Editing a nanobody against cysteine dioxygenase from Actinomadura

The starting design was a nanobody that lay across a strand of Actinomadura cysteine dioxygenase and the neighboring loops and helix. Every structure and outcome described here was computed, and none was measured. Residues are numbered sequentially along each chain, without an antibody numbering scheme.

Target: MVPDLTMRGQDDPHGRAVAVRPPTAGQLAARVRELAARPDEWWRLVRFDADRPRNVPLDDETWLTTWLTTWPPGHGGTVHGGVSTLVAGELAVVTITERGVTERPLRANRVRVHGASQALTNPGPAFAVSLHAGVAR

Starting nanobody: DVQLVESGGGVVQPGGSLRLSCVASGYTGSFDYMGWYRQAPGKEREKVAHIIIDDSTKYADSAKGRFTISRDESKNTVYLQMNSLRPEDTAAYYCRARGGDPLDDYWGQGTLVTVSS

Folding the sequences together gives this model.
């Protein structure tokens, strides 16, 4: 089975013939750690929406995408894959099973790999901020 | 269906100017990030400039002082004013737009810029 890569010279009006290699989870985690260590690259871009989590895209290269999310107190949302780290406030993972709902706090400045669909909530009294990286396409 | 359509490319002599436009359609709301990228033959695509949620801008070193990115949010349109063009600016120029959802990451089909004497 030949991989589905752009190296086959597909009819691409953008003229791209160079193979695109998606970043690994380790590369995504490294980028998120780098962002967390350099708040001057993102702190001024923080935006708040009192009614729902707000995502703000960050400065990217073409092979990955990065963003930050602000989370109002008592609100949550779903994360669809990629990696993240909590850099301000509180977040918890919400797990819904047949047996009930659990909330597990995230530790600040720890990288977390997210599955295809993962619910998070802000149980704290202040806005939370998280940094994210995923595969660009 | 979201579409980004670039226009304004063409053939120009060194030292000349071009203004690229990119119009987005089919998207509900406004984009938080719009940018211009380019790809010269045989090279990887590179970022030229972006404009983000607070209208702050960033430029590649090769574009600083010569290119200006701007946008009209009411029309979901981003522009690239290119002055003092050089032969090494010859490339296909692509528009990129990103919304608040990570899945809202769209590319245009490109417009060709040729700078030749």
């Amino acid at each position: 089975m030949v991989p589905d890569l752009t190296m086959r010279g597909q009819d691409d009006p953008h003229g791209r013939a160079v193979a695109v290699r998606p970043p690994t989870a380790g590369q995504l985690a490294a980028r998120v750690r780098e962002l967390a260590a350099r708040p001057d690259e993102w702190w001024r871009l923080v935006r708040f929406d009192a009614d729902r989590p707000r995502n703000v895209p960050l400065d990217d290269e073409t092979w990955l995408t990065t963003w930050l999310t602000t989370w109002p107190p008592g609100h949550g949302g779903t994360v669809h894959g990629g990696v993240s780290t909590l850099v301000a406030g509180e977040l918890a993972v919400v797990t819904i099973t047949e047996r009930g709902v659990t909330e597990r706090p995230l530790r600040a400045n720890r990288v977390r790999v997210h599955g295809a669909s993962q619910a998070l909530t802000n149980p704290g009294p202040a806005f939370a901020v998280s940094l994210h990286a995923g595969v660009a396409r | 269906d979201v579409q980004l359509v670039e226009s304004g490319g063409g053939v120009v002599q060194p030292g000349g100017s071009l203004r690229l436009s990119c119009v987005a359609s089919g998207y509900t709301g406004s984009f938080d990030y719009m940018g211009w990228y380019r790809q010269a033959p045989g090279k990887e695509r590179e970022k030229v400039a972006h404009i983000i949620i607070d209208d702050s801008t960033k430029y590649a070193d090769s574009a600083k002082g010569r290119f200006t990115i701007s946008r009209d949010e009411s029309k979901n349109t981003v522009y690239l004013q290119m002055n003092s063009l050089r032969p090494e600016d010859t490339a296909a120029y692509y528009c990129r737009a990103r919304g608040g959802d990570p899945l809202d990451d769209y590319w245009g089909q490109g417009t060709l810029v040729t700078v030749s004497s």

In CDR1, D32 formed a salt bridge with target R54 and, with Y33, packed on target P57. Framework K47 and CDR2 K58 paired with target D59, while I52 and I53 rested on target L45 and R47, respectively. In CDR3, R98 paired with target D60 and hydrogen-bonded to target T65 and the backbones of L58 and T66. The G100 backbone bonded to target N55, and P102 lay on target W67. This design was the first running best. All edits below are to the binder.

The first mutant, Y33->F with I53->L, was a poorer predicted binder. These edits removed a hydroxyl beside target P57 and moved a side-chain branch beside target R47. The model could not place the mutant reliably, so the effects of these modest changes could not be traced.

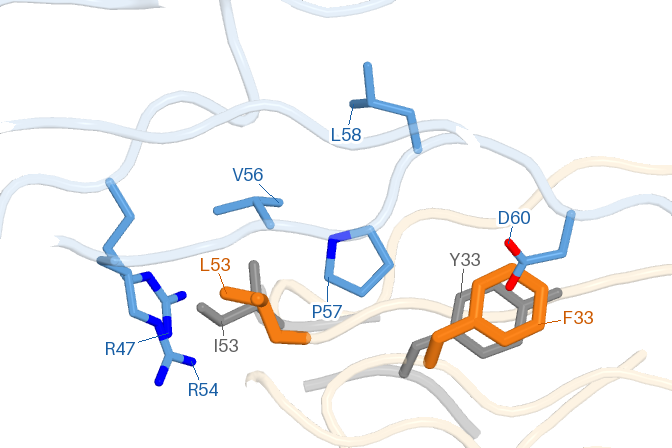
Y33->F and I53->L near target R47, P57 and D60, with old side chains gray, new ones orange and target residues blue. Each close-up shows one of several predicted models, with close polar atoms joined by dashes; the text follows the consensus of the predictions, so the two can differ.

I53->H with G100->L was inferior by the score and also had no dependable pose. Histidine put a polar ring where isoleucine had packed on target R47, and leucine added bulk at the backbone contact with target N55. Either could have disturbed the fit.

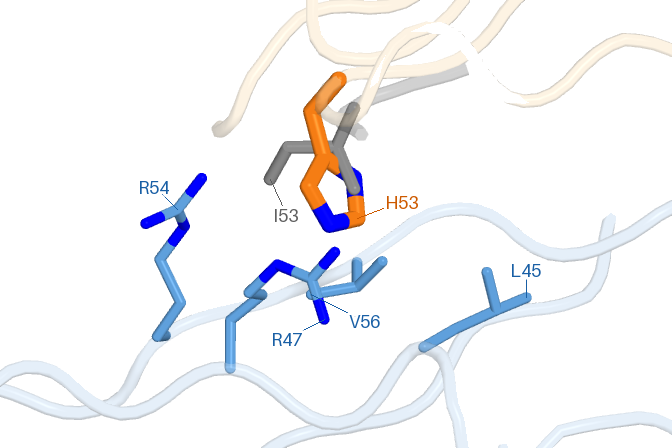
I53->H near target L45, R47 and V56, with the mutant laid onto the earlier pose.

Combining D32->Y, G100->N and D101->S was predicted to be strongly deleterious. Tyrosine could not reproduce the salt bridge to target R54, a plausible cost, but both CDR3 edits lay near target N55 and may have contributed. The binding geometry remained uncertain.

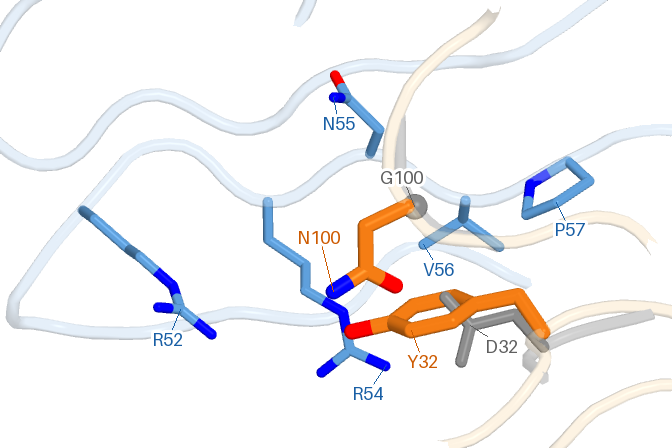
D32->Y and G100->N near target R54, N55 and P57, overlaid on the earlier pose.

With I53->L and P102->I, the nanobody was less likely to bind, by the model, and found no settled position. Proline had both restrained CDR3 and packed on target W67. Isoleucine kept the hydrophobic character but not the restraint, although its effect was confounded with the change beside target R47.

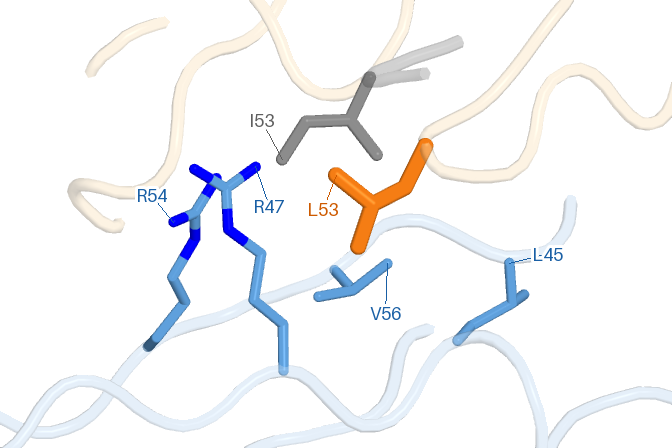
I53->L near target L45, R47 and V56.

The mutant carrying D54->Q and G100->S was superior by the score and became the running best. The pose shifted. Binder D54 had only grazed target L45 and R47, and glutamine made no lasting contact, while S100 kept the backbone hydrogen bond to target N55. Serine may have steadied the loop, being less flexible than glycine, but the contacts did not explain the gain.

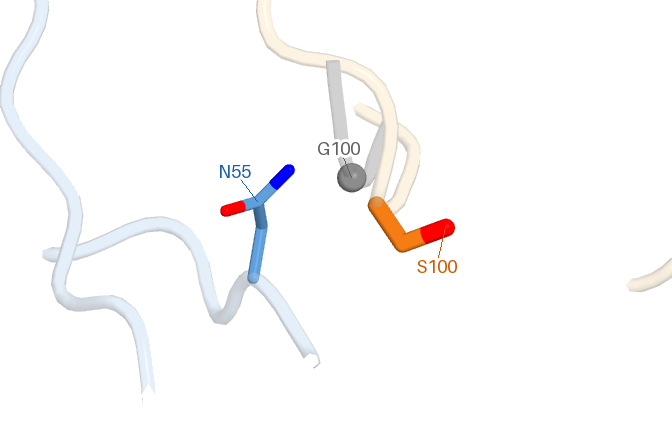
G100->S beside target N55.

I52->V with R96->K gave a poorer predicted binder. The shorter valine lost the packing on target L45 and L58 and only brushed P57. In the shifted pose, K96 gained a salt bridge to target D60, binder Y37 bonded to the same residue, and L103 packed on target W67 and G134. However, R98 lost its contact with target P57 and its bonds to the L58 and T66 backbones. The new contacts apparently did not repay the losses.

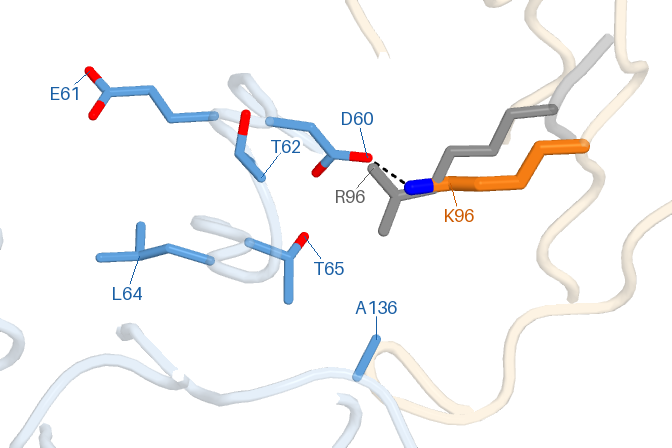
R96->K near target D60, E61 and T62.

Next came S56->K, R98->S and D104->L, which together were far inferior by the score. S56 and D104 had barely reached target L45 and R137, whereas R98 had held a salt bridge and backbone hydrogen bonds beyond the reach of serine. That loss was a possible cause, though no reliable pose emerged to test it.

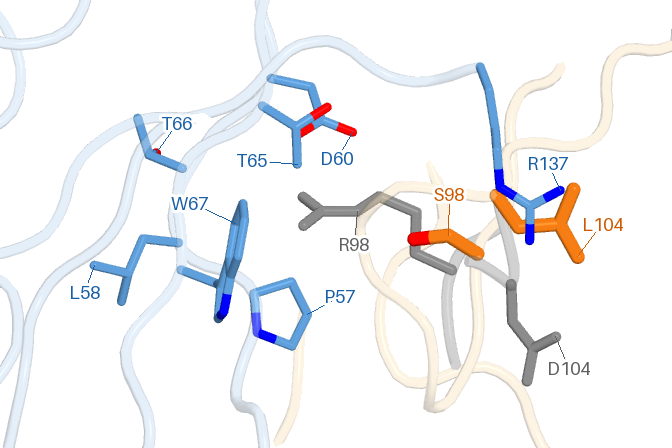
R98->S and D104->L near target P57, D60 and R137.

R98->Y, S100->T and P102->I made binding much less likely, by the model. The edits removed the charge facing target D60, added a branch beside target N55 and replaced the proline on target W67. With the complex poorly defined, their effects could not be separated.

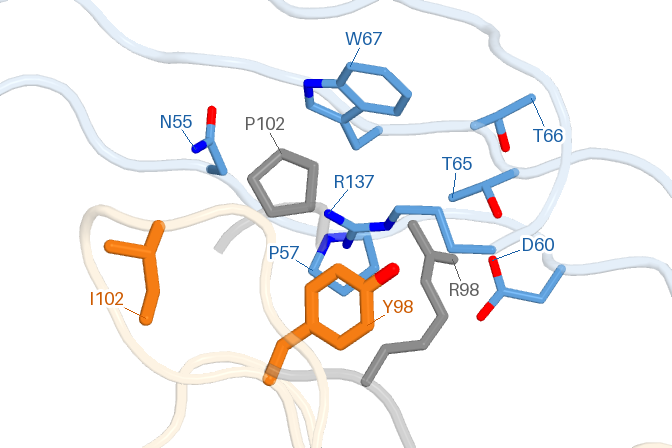
R98->Y and P102->I near target N55, D60 and W67.

The pair R96->L and S100->F was predicted to be highly deleterious and gave no trustworthy pose. Leucine removed a positive charge near acidic target D60 and E61, and phenylalanine may have crowded the backbone contact with target N55.

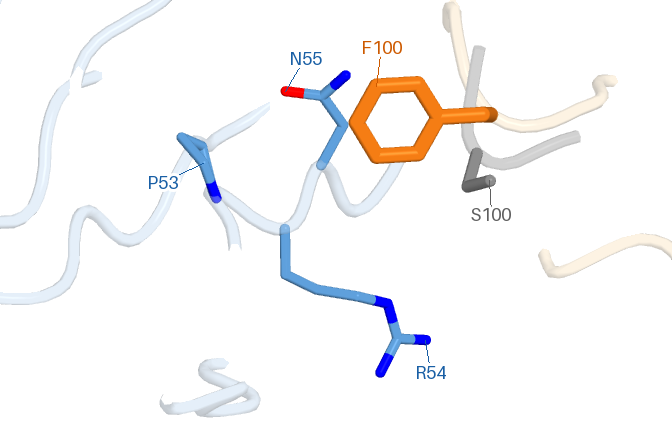
S100->F near target P53, R54 and N55, superimposed on the earlier pose.

Q54->D, S56->K and D104->L produced a better predicted binder, which became the running best and retained S100. The pose moved, and the restored D54 now formed a salt bridge with target R47. K56 reached the target helix, packing on L45 and bonding to the backbone of E41, a use of both lysine's hydrocarbon stem and its amino group. L104 made no steady contact. Binder Y33 gained packing on target D60, while R98 lost its P57 contact and backbone bonds. The new CDR2 contacts offered a reasonable explanation, though no edit was tested alone.

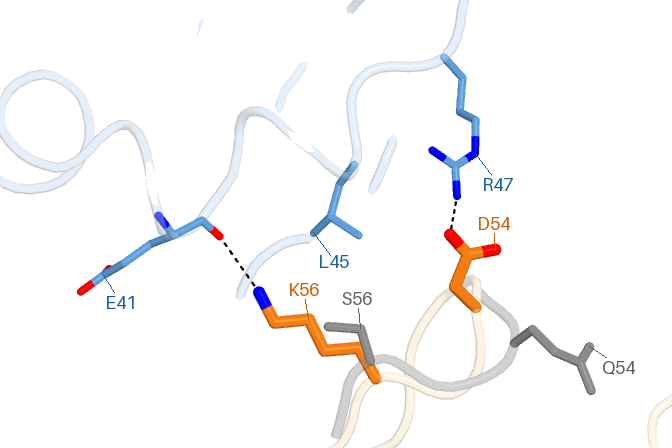
S56->K and Q54->D near target E41, L45 and R47.

A mutant with D32->T, L103->G and D105->F was a much poorer predicted binder and could not be placed with confidence. L103 had packed among target W67, H80, G134 and A136, with a backbone-to-backbone hydrogen bond to R137. Glycine removed that side chain entirely. Threonine also gave up the charge facing target R54, and phenylalanine added bulk beside target A136.

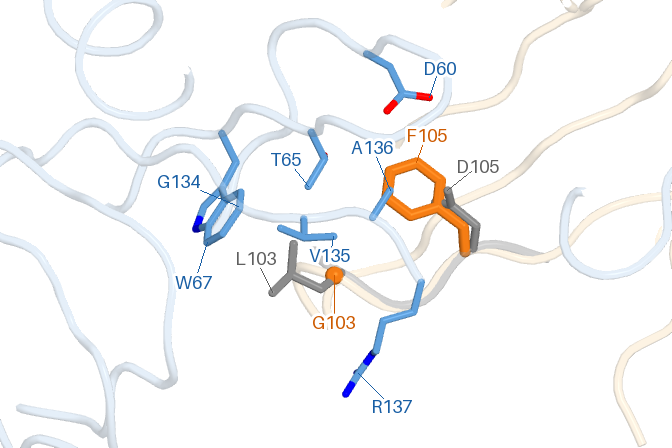
L103->G and D105->F near target W67, G134, A136 and R137.

I53->L with R98->S was markedly inferior by the score. In a shifted pose, L53 packed on target R54 instead of the patch formed by L45, R47 and V56. S98 merely skimmed target P57, leaving behind the arginine's bonds to D60 and T65, and binder Y33 lost its packing on target D60.

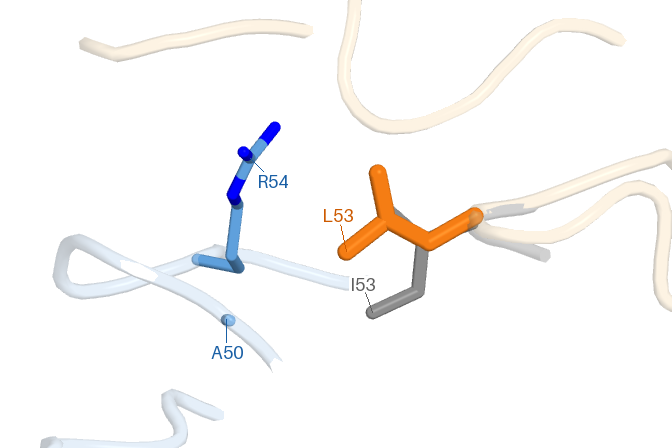
I53->L near target A50 and R54, with the old binder laid onto the new pose.

R98->S with D105->A was predicted to be strongly beneficial, and this mutant became the running best. S98 again gave up the bonds to target D60 and T65, and A105 lost the packing on target A136. Meanwhile, binder Y33 and Y37 gained hydrogen bonds to the target D60 backbone, and Y33 packed on D59. Removing the long arginine may have let the tyrosines approach, while removing D105 may have eased repulsion from this acidic stretch. The same R98->S edit had appeared in two much poorer mutants, so its effect evidently depended on the surrounding sequence.

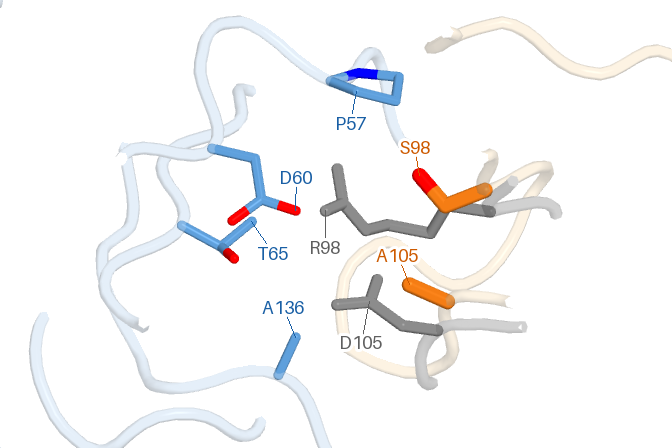
R98->S and D105->A near target P57, D60, T65 and A136.

With R96->Y and L103->Y, binding became far less likely, by the model, and the pose was unresolved. R96 now supplied a salt bridge to target D60 that tyrosine could not make. The other tyrosine may have been too large for the leucine's site between target W67, H80 and G134 to A136.

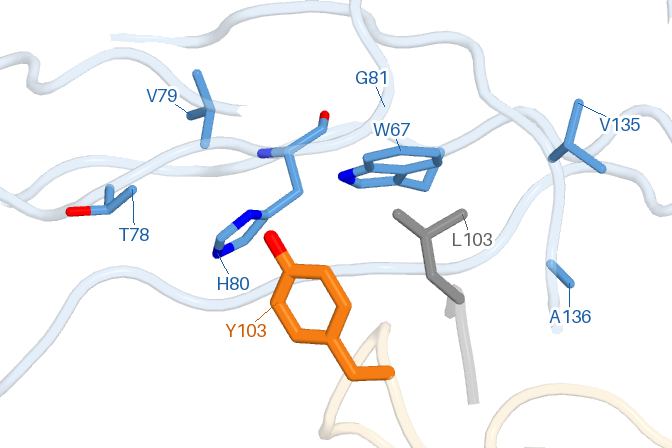
L103->Y near target W67, H80 and V135, laid onto the earlier pose.

I52->D, L103->V and L104->P were together predicted to be severely deleterious, with no clear pose. Aspartate put a charge where isoleucine had packed on target L58, and valine shortened the side chain reaching toward target W67 and H80. Proline could also have distorted the backbone next to the bond with target R137.

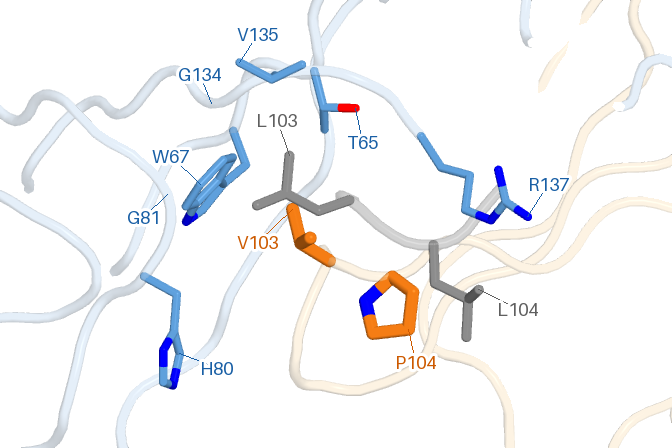
L103->V and L104->P near target W67, H80 and R137.

The edits G99->A and P102->R yielded a much poorer predicted binder whose placement was uncertain. Alanine may have restricted the loop near target P57, and arginine replaced a compact ring on target N55 and W67 with a long, charged chain.

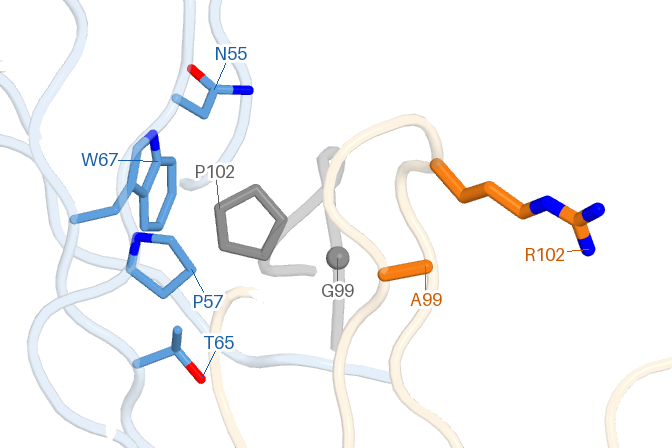
G99->A and P102->R near target N55, P57 and W67, overlaid on the earlier pose.

D32->G with I53->T was inferior by the score. Glycine lost the salt bridge to target R54 and only grazed P57. The smaller, more polar threonine kept contact with target L45 but not R47 or V56. Binder Y33 also lost its bond to the target D60 backbone, and K56 its packing on target L45, suggesting a broader loosening.

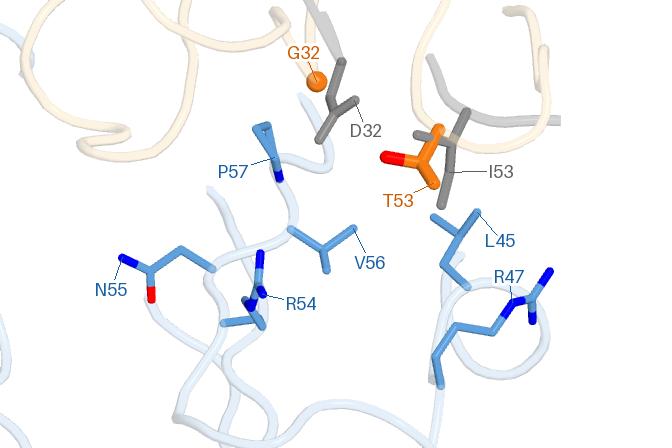
D32->G and I53->T near target L45, R47, R54, V56 and P57.

D54->I with L103->R was far less likely to bind, by the model. Isoleucine lost the salt bridge to target R47. R103 kept the W67 packing and R137 backbone bond and added a bond to the target H80 backbone, but it lost the packing on G134 to A136 and brought its charge close to target R137. Repulsion and lost packing probably contributed, along with the loss of binder K56's bond to target E41 and K58's salt bridge to target E61.

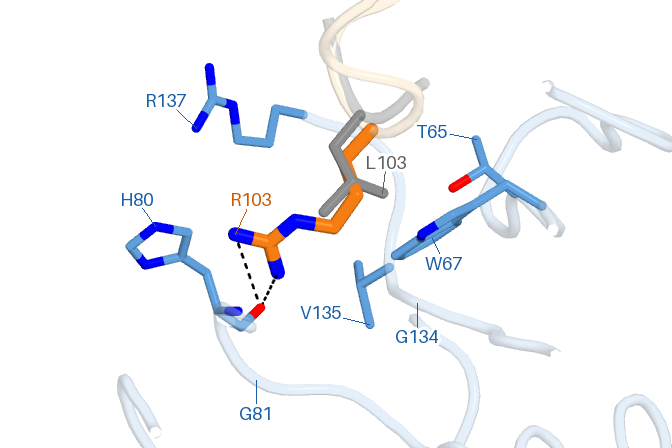
L103->R near target W67, H80, G134 and R137.

The best design overall carried S56->K, R98->S, G100->S, D104->L and D105->A. It was a far better predicted binder than the start, with a confidently modelled interface.

Final nanobody: DVQLVESGGGVVQPGGSLRLSCVASGYTGSFDYMGWYRQAPGKEREKVAHIIIDDKTKYADSAKGRFTISRDESKNTVYLQMNSLRPEDTAAYYCRASGSDPLLAYWGQGTLVTVSS

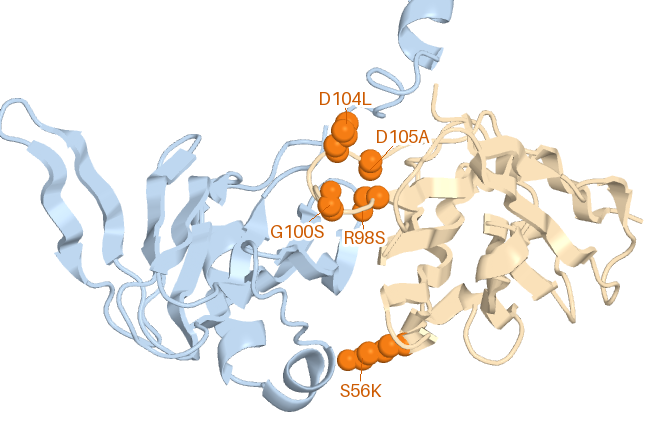
The final complex, with the target pale blue, the binder pale orange and side chains that differ from the start as orange spheres.

For this target, the predictions favored complementary charges: binder D32 and D54 opposite target R54 and R47, and binder K47, K58 and R96 along acidic target D59 to E61. Tyrosines at binder 33 and 37 bonded to the target D60 backbone, and K56 reached the helix at target E41 and L45. Hydrophobic packing came from I52 on target L58, I53 on target L45, R47 and V56, P102 on target W67, and L103 among target W67, H80 and G134 to A136. A small serine at binder 100 preserved the backbone bond to target N55, and serine at 98 was favored together with alanine at 105.

The predictions disfavored mutants that removed the charges at binder 32 or 96, put bulk at 100, or replaced I52, I53, P102 or L103, even conservatively. Because edits always came in groups, these preferences are inferences from combinations rather than established effects of single residues.